# Minibinder variants against a Novosphingobium pokkalii endonuclease domain-containing protein

The target was an endonuclease domain-containing protein from Novosphingobium pokkalii.

Target sequence: MLPAMDTAWQRANDKGDQRPTARARQLRNNATEPERRLWQALRNRQVLGVRFNRQFPVGPYICDFVSRELRLVIEIDGATHAQSEDHDRRRTAFLESQGWRVVRFWNGDVMSNRDGVVLELVRVLKELGVAGDV

Starting binder sequence: MSELERKKLQFLLRKAEHSLKVYLRSKDKHRFKEEIVGVGKGAEVYNFEEFKRNLEEAESDEAFKEIVEELKAYIERKLA

Predicted structure:
């Protein structure tokens, strides 16, 4: 299945920070390290057979990981960001208004205790009705 | 206790600590109550429905903090 109607949302990936310098690339790579680490655990249906997509557009937002079948969004949050609180609130409210369940993991936990993150995700998936080993 | 159960409890403990820290600085208090409900469910707190109700009824930062500190102590005892 090819979601051809998502072209406008794919252009939203172009966040307007068009600065492909070596420093900008380095900062993006550091910021995505927790995403890479979690993706290695999620890819290839490794968690209860659930398929996840990375960098998936939902409305005006690009979500870190989604399961379309379960309508689940997984987001990796950076360090405490009090000044971005309003943006995060609006983002979550939008996603939930569209029927998505949003689960957030702190990047420190992804880096230092990925197994714990995956176990918590398994718990959430079972709440959503995914059958799995106990 | 299995090593995976230990890692789960360590994750939950840190999540409770982080959620409380951000809650005290946040204008969106309801979000962090929901996070702590999830920690309590994952840690299998005794009498979860009462725990959840106490969290939902907490109307001050002090009441919320007290509930979270009790949850952390419970998890710490399981890890000990």
């Amino acid at each position: 299945m090819l979601p051809a109607m998502d072209t406008a949302w794919q252009r939203a990936n172009d966040k307007g920070d068009q600065r492909p310098t070596a420093r900008a690339r380095q900062l993006r790579n550091n910021a995505t390290e927790p995403e890479r680490r979690l993706w290695q655990a999620l890819r290839n249906r490794q968690v209860l057979g659930v398929r996840f997509n990375r960098q998936f557009p939902v409305g005006p937002y690009i979500c870190d990981f989604v399961s379309r079948e379960l309508r689940l969004v997984i987001e990796i949050d950076g360090a405490t960001h009090a000044q971005s609180e309003d943006h995060d609130r609006r983002r979550t409210a939008f996603l939930e208004s569209q029927g998505w369940r949003v689960v957030r993991f702190w990047n420190g936990d992804v880096m230092s205790n990925r197994d714990g993150v995956v176990l918590e995700l398994v718990r959430v998936l079972k709440e959503l009705g995914v059958a799995g080993d106990v | 206790m299995s090593e995976l159960e230990r890692k789960k409890l360590q994750f939950l403990l840190r999540k409770a600590e982080h959620s409380l820290k951000v809650y005290l600085r946040s204008k969106d208090k309801h979000r962090f109550k929901e996070e702590i409900v999830g920690v309590g469910k994952g840690a299998e707190v005794y009498n979860f429905e009462e725990f959840k109700r106490n969290l939902e009824e907490a109307e001050s930062d002090e009441a919320f903090k007290e509930i979270v500190e009790e949850l952390k102590a419970y998890i710490e005892r399981k890890l000990a």

All structures, and all judgments of whether a change strengthened, weakened or maintained binding, were computed rather than measured.

## The faces of binder helices 1 and 2

Once glycine 38 was swapped to methionine in the starting binder, the predicted interaction with the target was greatly strengthened. Gly38, in helix 2, had only grazed the target's Arg123, whereas methionine rested against the target's Val103, probably filling space that glycine left empty. Elsewhere, the binder's Lys15 gained a hydrogen bond to the backbone of target Arg104, and its His30 gained one to target Glu96, although its Glu34 came close to that same negative charge. This became the best design so far.

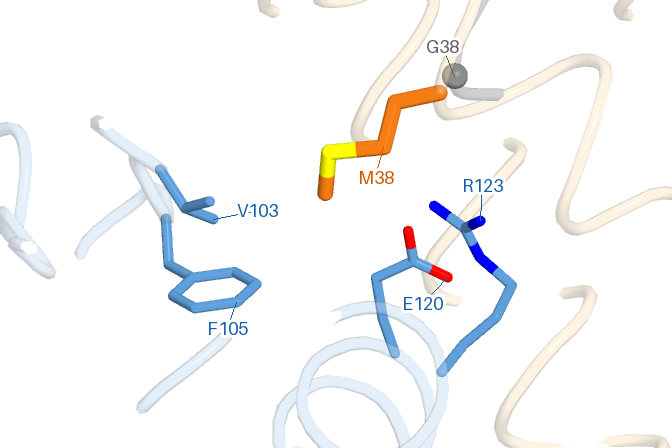
Glycine 38 to methionine near target Val103, Phe105, Glu120 and Arg123, with the old side chain in gray, the new one in orange and the target's residues in blue. Only one of the repeated predictions is pictured each time, with dashes for its possible hydrogen bonds; the text follows the consensus of the predictions, so the two can differ.

Introduced together into that design, phenylalanine 11 to tyrosine and arginine 14 to serine produced a large gain in predicted binding. Both sites lie in helix 1. Tyr11 kept the contacts that phenylalanine had made with the target's Phe105, Asp109, Gly116, Val117 and Glu120. Arg14 had lain against target Trp106 and formed a salt bridge with Asp109, while serine simply hydrogen-bonded to Asp109. These contacts did not explain so large a gain, and neither swap could be credited separately. Both were carried forward.

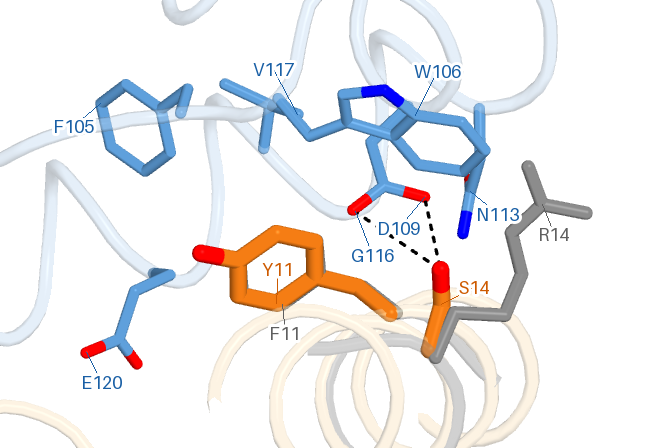
Phenylalanine 11 to tyrosine and arginine 14 to serine, with target Phe105, Trp106, Asp109, Gly116, Val117 and Glu120.

Taken alone, the leucine 4 to glutamate variant was predicted to bind about as tightly as the best design so far. Leu4, near the start of helix 1, had sat against the target's Leu119, which glutamate hardly reached. This hydrophobic contact therefore appeared to contribute little. Leucine was retained.

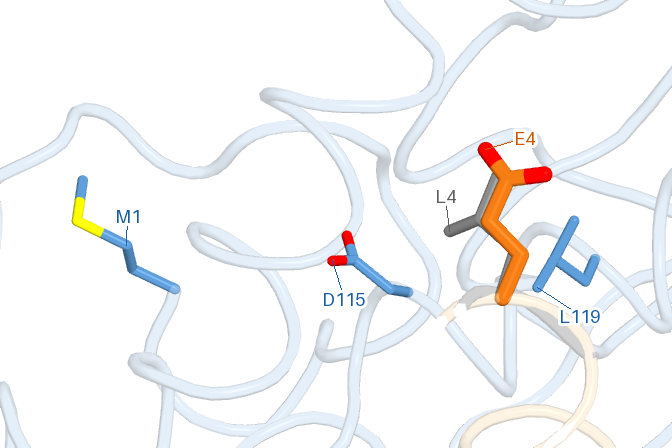
Leucine 4 to glutamate, with target Met1, Asp115 and Leu119.

The design combining lysine 8 to tyrosine with methionine 38 to glutamine looked, in the predictions, like a better binder than the best design so far. Lys8 in helix 1 had contacted the target's Leu119. Tyrosine lay across both Leu119 and Glu120 and hydrogen-bonded to the latter. Gln38 gave up methionine's contact with target Val103 for hydrogen bonds to target Arg101 and Arg123, whose side chains are natural donors to an amide oxygen. The binder's Leu4 also gained contact with target Asp115. Either swap could have driven the improvement, and both entered the best design so far.

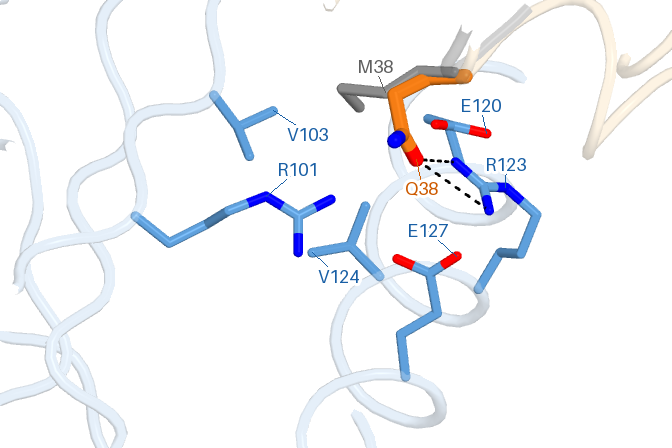
Methionine 38 to glutamine, with target Arg101, Val103, Glu120 and Arg123.

## Positions flanking the aromatic patch

Once lysine 7 to phenylalanine and leucine 12 to valine were made in helix 1, the modelled interaction remained about as strong as in the best design so far. Phe7 preserved lysine's backbone hydrogen bond with target Asn113 and its contact with target Asp115, but could not form the salt bridge to Asp115. Leu12 had merely brushed target Glu120, and valine made no lasting contact. Neither the salt bridge nor the longer side chain at 12 seemed essential. The swaps were not kept.

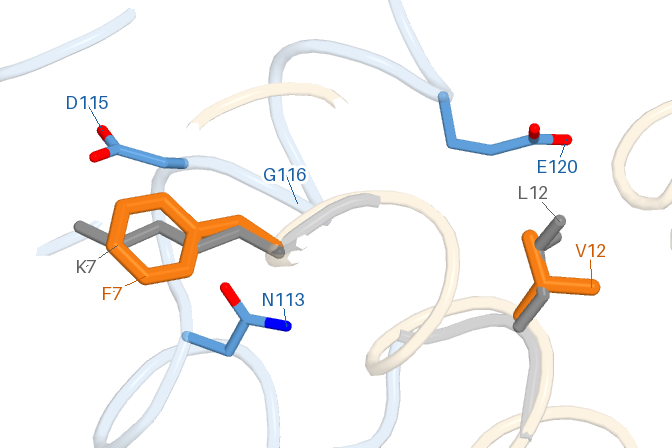
Lysine 7 to phenylalanine and leucine 12 to valine, with target Asn113, Asp115, Gly116 and Glu120.

Introduced into helix 2 of the best design so far, histidine 30 to arginine produced no net change in predicted binding. A hydrogen bond to the target's Glu96 became a salt bridge, and the binder's Asp28 gained contact with target Arg89. Charged pairs near solvent often yield little because both partners must shed water, which may have been the case here. His30 stayed.

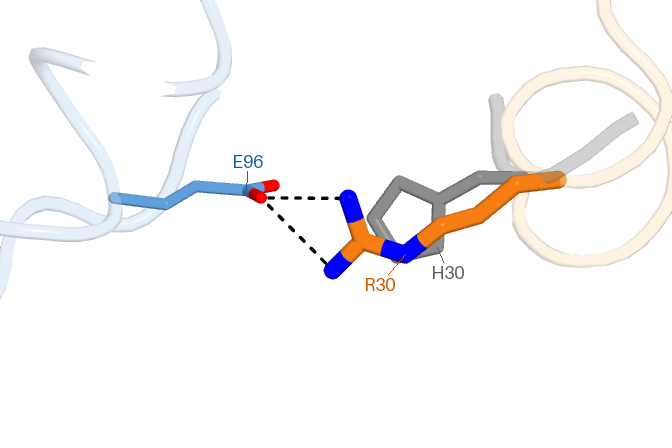
Histidine 30 to arginine, with target Glu96.

Taken together, leucine 4 to histidine and glycine 42 to methionine gave a design expected to bind far less tightly than the best design so far. His4 still met the target's Leu119 but no longer Asp115. Met42, in helix 2, pressed against target Arg123, which glycine had scarcely reached. The binder moved on the target, bringing its Val22 against target Ala79. Hydrogen bonds were lost from binder Lys15 to the target's Arg104 backbone, from binder Ser26 to target Arg89, and from binder His30 to target Glu96. Since position 4 had tolerated glutamate, position 42 was the likelier cause, though this pair could not establish that. Both swaps were discarded.

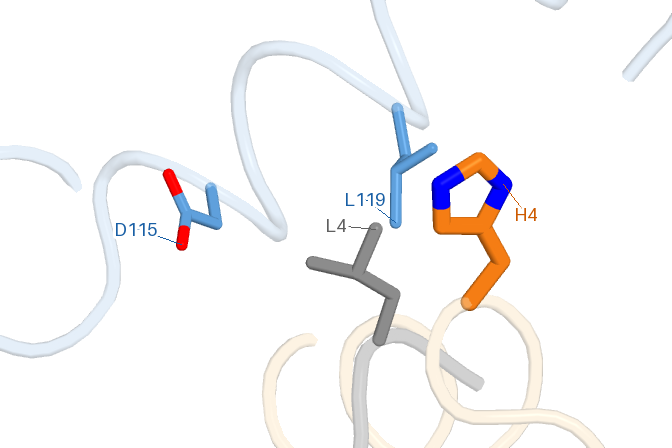
Leucine 4 to histidine, with target Asp115 and Leu119.

The glycine 42 to phenylalanine variant looked like a far worse binder, by computation, than the best design so far. The ring lay against target Arg123, while binder Lys7 lost its salt bridge to target Asp115 and the hydrogen bonds of binder Lys15 and Ser26 again disappeared. This single swap suggested that helix 2 passed too close to the target here to accept a side chain without disturbing distant contacts. Gly42 was retained.

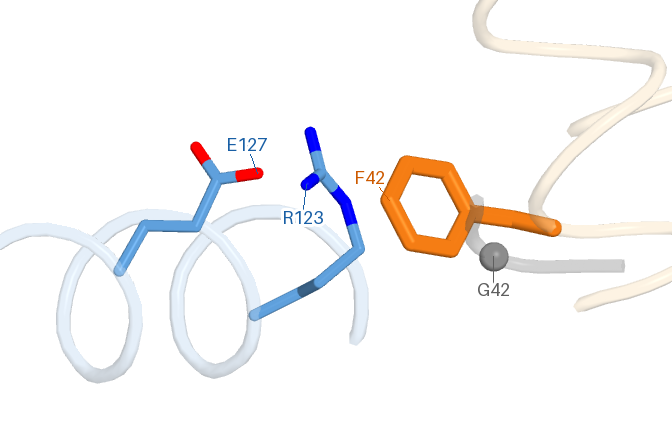
Glycine 42 to phenylalanine, with target Arg123 and Glu127.

## Helix 1 from Trp106 to Glu120 of the target

Once serine 14 to arginine and glutamate 66 to lysine were made, predicted binding was preserved at about the level of the best design so far. Arg14 replaced serine's hydrogen bond to target Asp109 with a salt bridge. Position 66, in helix 4, had no sustained contact with the target as either residue. Restoring arginine thus carried no evident cost in this setting, which argued against serine being the sole source of the earlier gain. Neither swap was adopted.

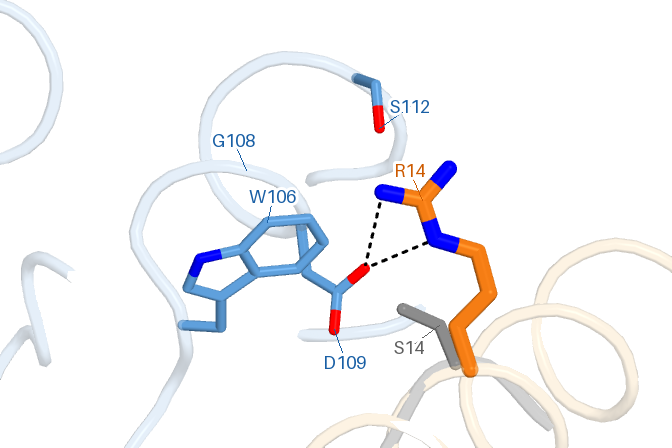
Serine 14 to arginine, with target Trp106, Gly108, Asp109 and Ser112.

Introduced into the best design so far, histidine 18 to tyrosine left predicted binding essentially unchanged. Both side chains hydrogen-bonded to the target's Asp77 and lay against its Trp106, and tyrosine also packed against Asp77. A ring bearing a hydrogen-bond donor appeared to suit this site, with no benefit from the larger size. His18 was kept.

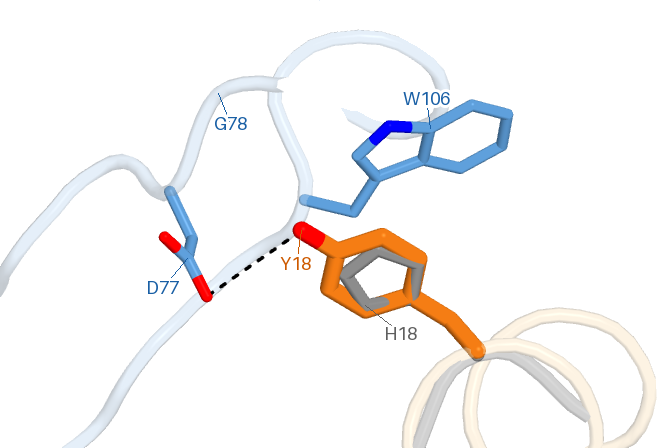
Histidine 18 to tyrosine, with target Asp77, Gly78 and Trp106.

Taken alone, the lysine 15 to glutamine variant was expected to bind about as tightly as the best design so far. Lysine had hydrogen-bonded to the backbone of Arg104, in a target strand, whereas glutamine only skimmed Arg104 and Asp109. That bond, although it had vanished in the designs altered at position 42, thus seemed dispensable by itself. Lys15 remained.

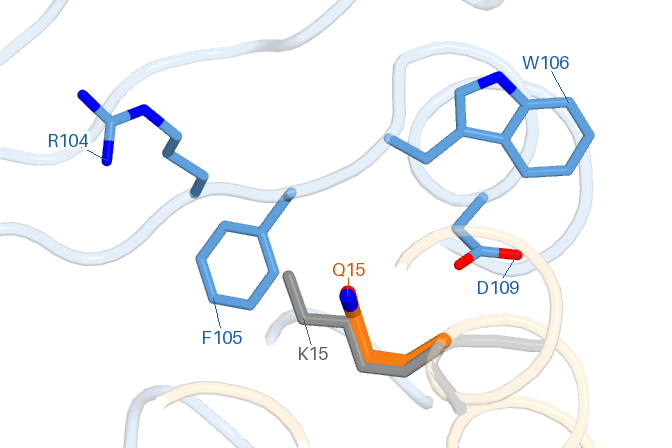
Lysine 15 to glutamine, with target Arg104, Phe105, Trp106 and Asp109.

The tyrosine 8 to phenylalanine variant looked like neither a better nor a worse binder than the best design so far in the predictions. Removing the hydroxyl eliminated the hydrogen bond to target Glu120, but the ring still covered target Leu119 and Glu120. Whatever Tyr8 contributed therefore probably came from its ring. Tyrosine was retained.

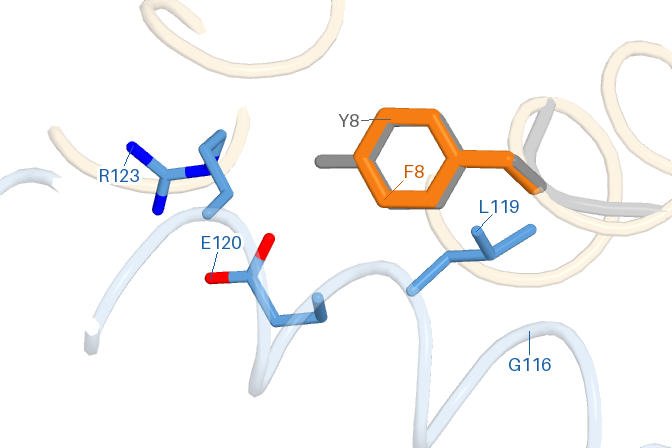
Tyrosine 8 to phenylalanine, with target Gly116, Leu119, Glu120 and Arg123.

Once leucine 4 to alanine and lysine 7 to arginine were made, the computed interaction stayed close to that of the best design so far. Alanine lost the contact with target Asp115 and only just reached target Leu119. Arginine reproduced lysine's backbone hydrogen bond with target Asn113, along with its packing and salt bridge at Asp115. The result again suggested that little depended on Leu4. The swaps were not carried forward.

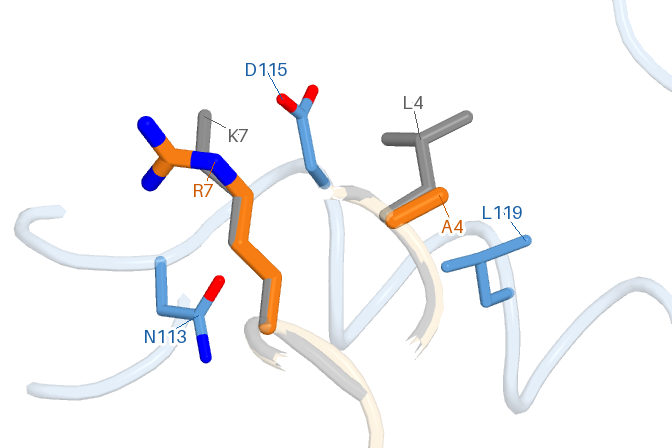
Lysine 7 to arginine and leucine 4 to alanine, with target Asn113, Asp115 and Leu119.

Introduced into the best design so far, tyrosine 11 to phenylalanine and tyrosine 46 to glutamate produced no net change in modelled binding. Phe11 occupied the same patch of target Phe105, Asp109, Gly116, Val117 and Glu120. Position 46, in a binder loop, did not engage the target consistently in either form. Each half of the earlier change at 11 and 14 had now been reversed without a clear cost, albeit alongside other swaps, so the source of that gain remained unresolved. Both tyrosines stayed.

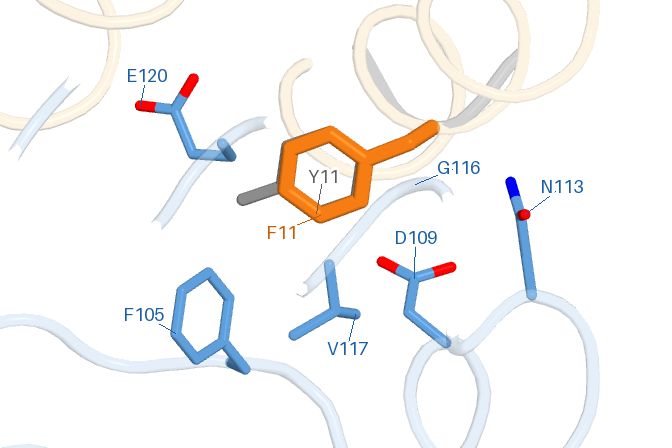
Tyrosine 11 to phenylalanine, with target Phe105, Asp109, Gly116, Val117 and Glu120.

Taken alone, the tyrosine 11 to tryptophan variant was predicted to bind roughly as tightly as the best design so far. Tryptophan contacted the same target residues and added a hydrogen bond to target Asp109. The patch accepted all three aromatic side chains, perhaps because the target's Gly116 left room for a flat ring. Tyr11 was kept.

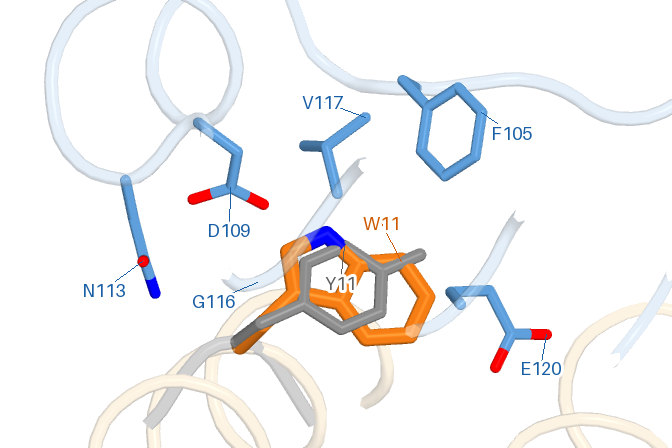
Tyrosine 11 to tryptophan, with target Phe105, Asp109, Gly116, Val117 and Glu120.

The lysine 15 to arginine variant looked like a worse binder than the best design so far when modelled. Arginine left the target's Arg104 backbone for a salt bridge with target Glu120, which brought it near the positive charge of target Arg123. Binder Ser26, His30 and Gln38 lost their hydrogen bonds to target Arg89, Glu96 and Arg101, respectively. Because glutamine had given up the backbone bond without penalty, the loss more likely arose from arginine's new placement and the wider disruption. The swap was rejected.

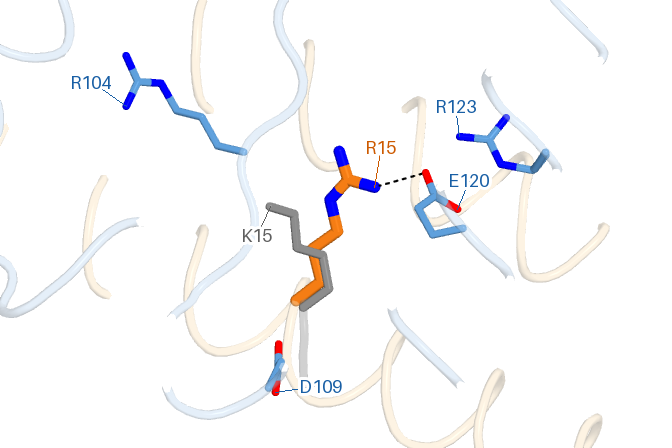
Lysine 15 to arginine, with target Arg104, Asp109, Glu120 and Arg123.

## Around the target's Asp77, Asp109 and Arg123

Once arginine 31 to tryptophan and lysine 41 to tyrosine were made in helix 2, the predicted interaction was weaker than in the best design so far. Arg31 had formed a salt bridge with target Asp77, despite lying near the similarly charged target Arg104, while tryptophan found no stable contact. Tyr41 still lay against target Arg123 but lacked lysine's salt bridge to target Glu127. Binder Asp28 gained contact with target Arg89, but the hydrogen bonds of binder Lys15, Ser26 and His30 were lost. Removing positive charges from opposite acidic residues was a plausible cause, though the swaps could not be separated. Neither was kept.

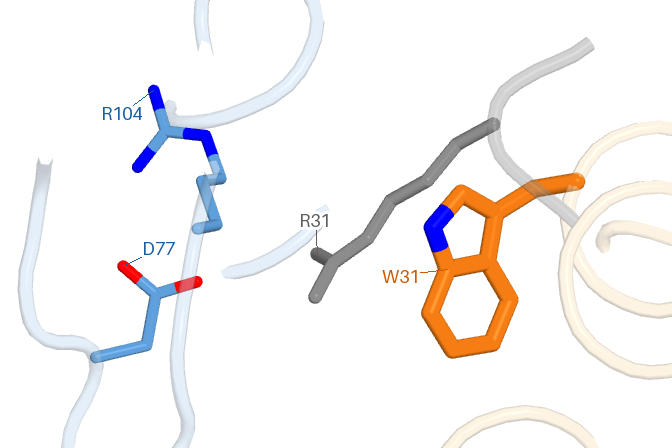
Arginine 31 to tryptophan, with target Asp77 and Arg104.

Introduced into the best design so far, serine 14 to leucine and glycine 42 to threonine produced a large loss in predicted binding. Leucine could not hydrogen-bond to target Asp109 and made only glancing contact with it and with target Ser112. Threonine, like glycine, hardly met target Arg123. Nevertheless the binder settled differently, with its Val22 against target Trp106 and without the hydrogen bonds of its Lys15, Ser26 and His30. This resembled the other designs altered at position 42, although the loss of a polar partner for Asp109 may also have contributed. Both swaps were dropped.

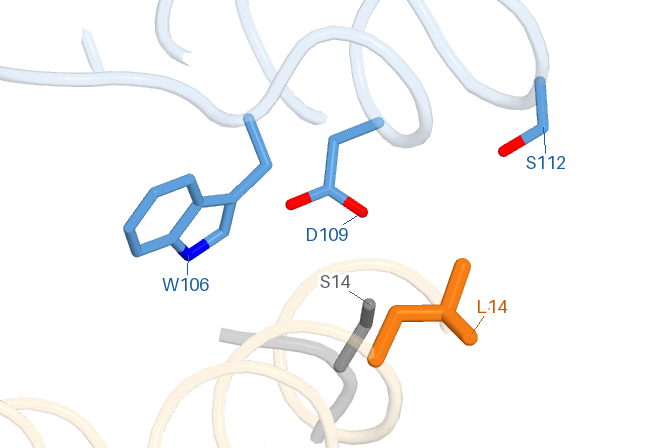
Serine 14 to leucine, with target Trp106, Asp109 and Ser112.

Taken alone, the lysine 41 to arginine variant was expected to bind about as tightly as the best design so far. Arginine lost lysine's packing against target Arg123 and its salt bridge to target Glu127, and its charge sat near that of Arg123. That salt bridge thus seemed to matter little, which pointed tentatively to position 31 as the cause of the loss in the tryptophan and tyrosine design. Lys41 was retained.

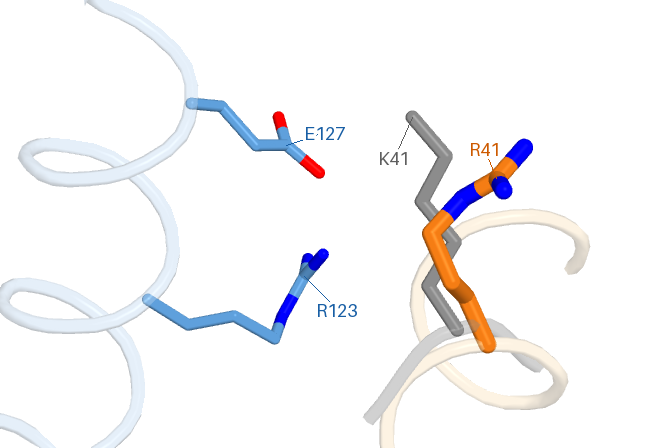
Lysine 41 to arginine, with target Arg123 and Glu127.

## The whole interface

The best design overall carried lysine 8 to tyrosine, phenylalanine 11 to tyrosine, arginine 14 to serine and glycine 38 to glutamine. It was predicted to bind far better than the starting binder, and its interface was modelled with confidence.

Final binder sequence: MSELERKYLQYLLSKAEHSLKVYLRSKDKHRFKEEIVQVGKGAEVYNFEEFKRNLEEAESDEAFKEIVEELKAYIERKLA

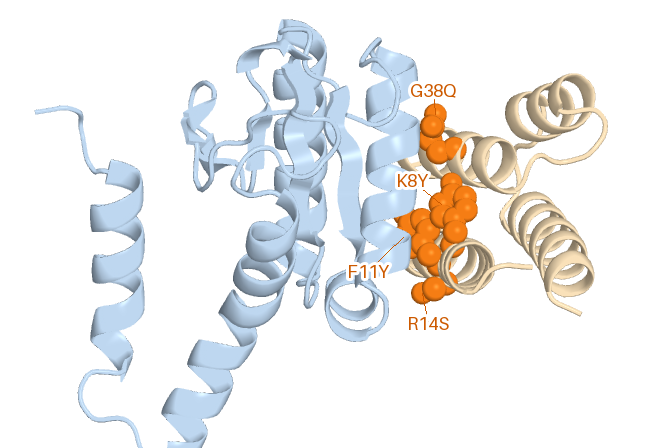
The final complex, with the target in pale blue, the binder in pale orange and the side chains that differ from the start as orange spheres.

On binder helix 1, the predictions favored aromatic rings at position 8, over the target's Leu119 and Glu120, and at position 11, between its Phe105 and Gly116. The exact ring mattered little. They were also consistent with a polar partner for target Asp109 at position 14 and a hydrogen-bonding ring at 18, beside target Asp77 and Trp106.

On helix 2, they favored a side chain at position 38 that reached the target, either methionine against Val103 or glutamine bonded to Arg101 and Arg123. This was the only site where a lone swap improved predicted binding. They also favored glycine at 42 and, less certainly, arginine at 31 opposite target Asp77. Positions 4, 7, 12 and 30 tolerated change, and extra salt bridges or hydrogen bonds did not reliably help.

The predictions argued against arginine at 15, against replacing the positive residues at 31 and 41 together with aromatics, and most strongly against a side chain at 42, where every design that added one fared far worse.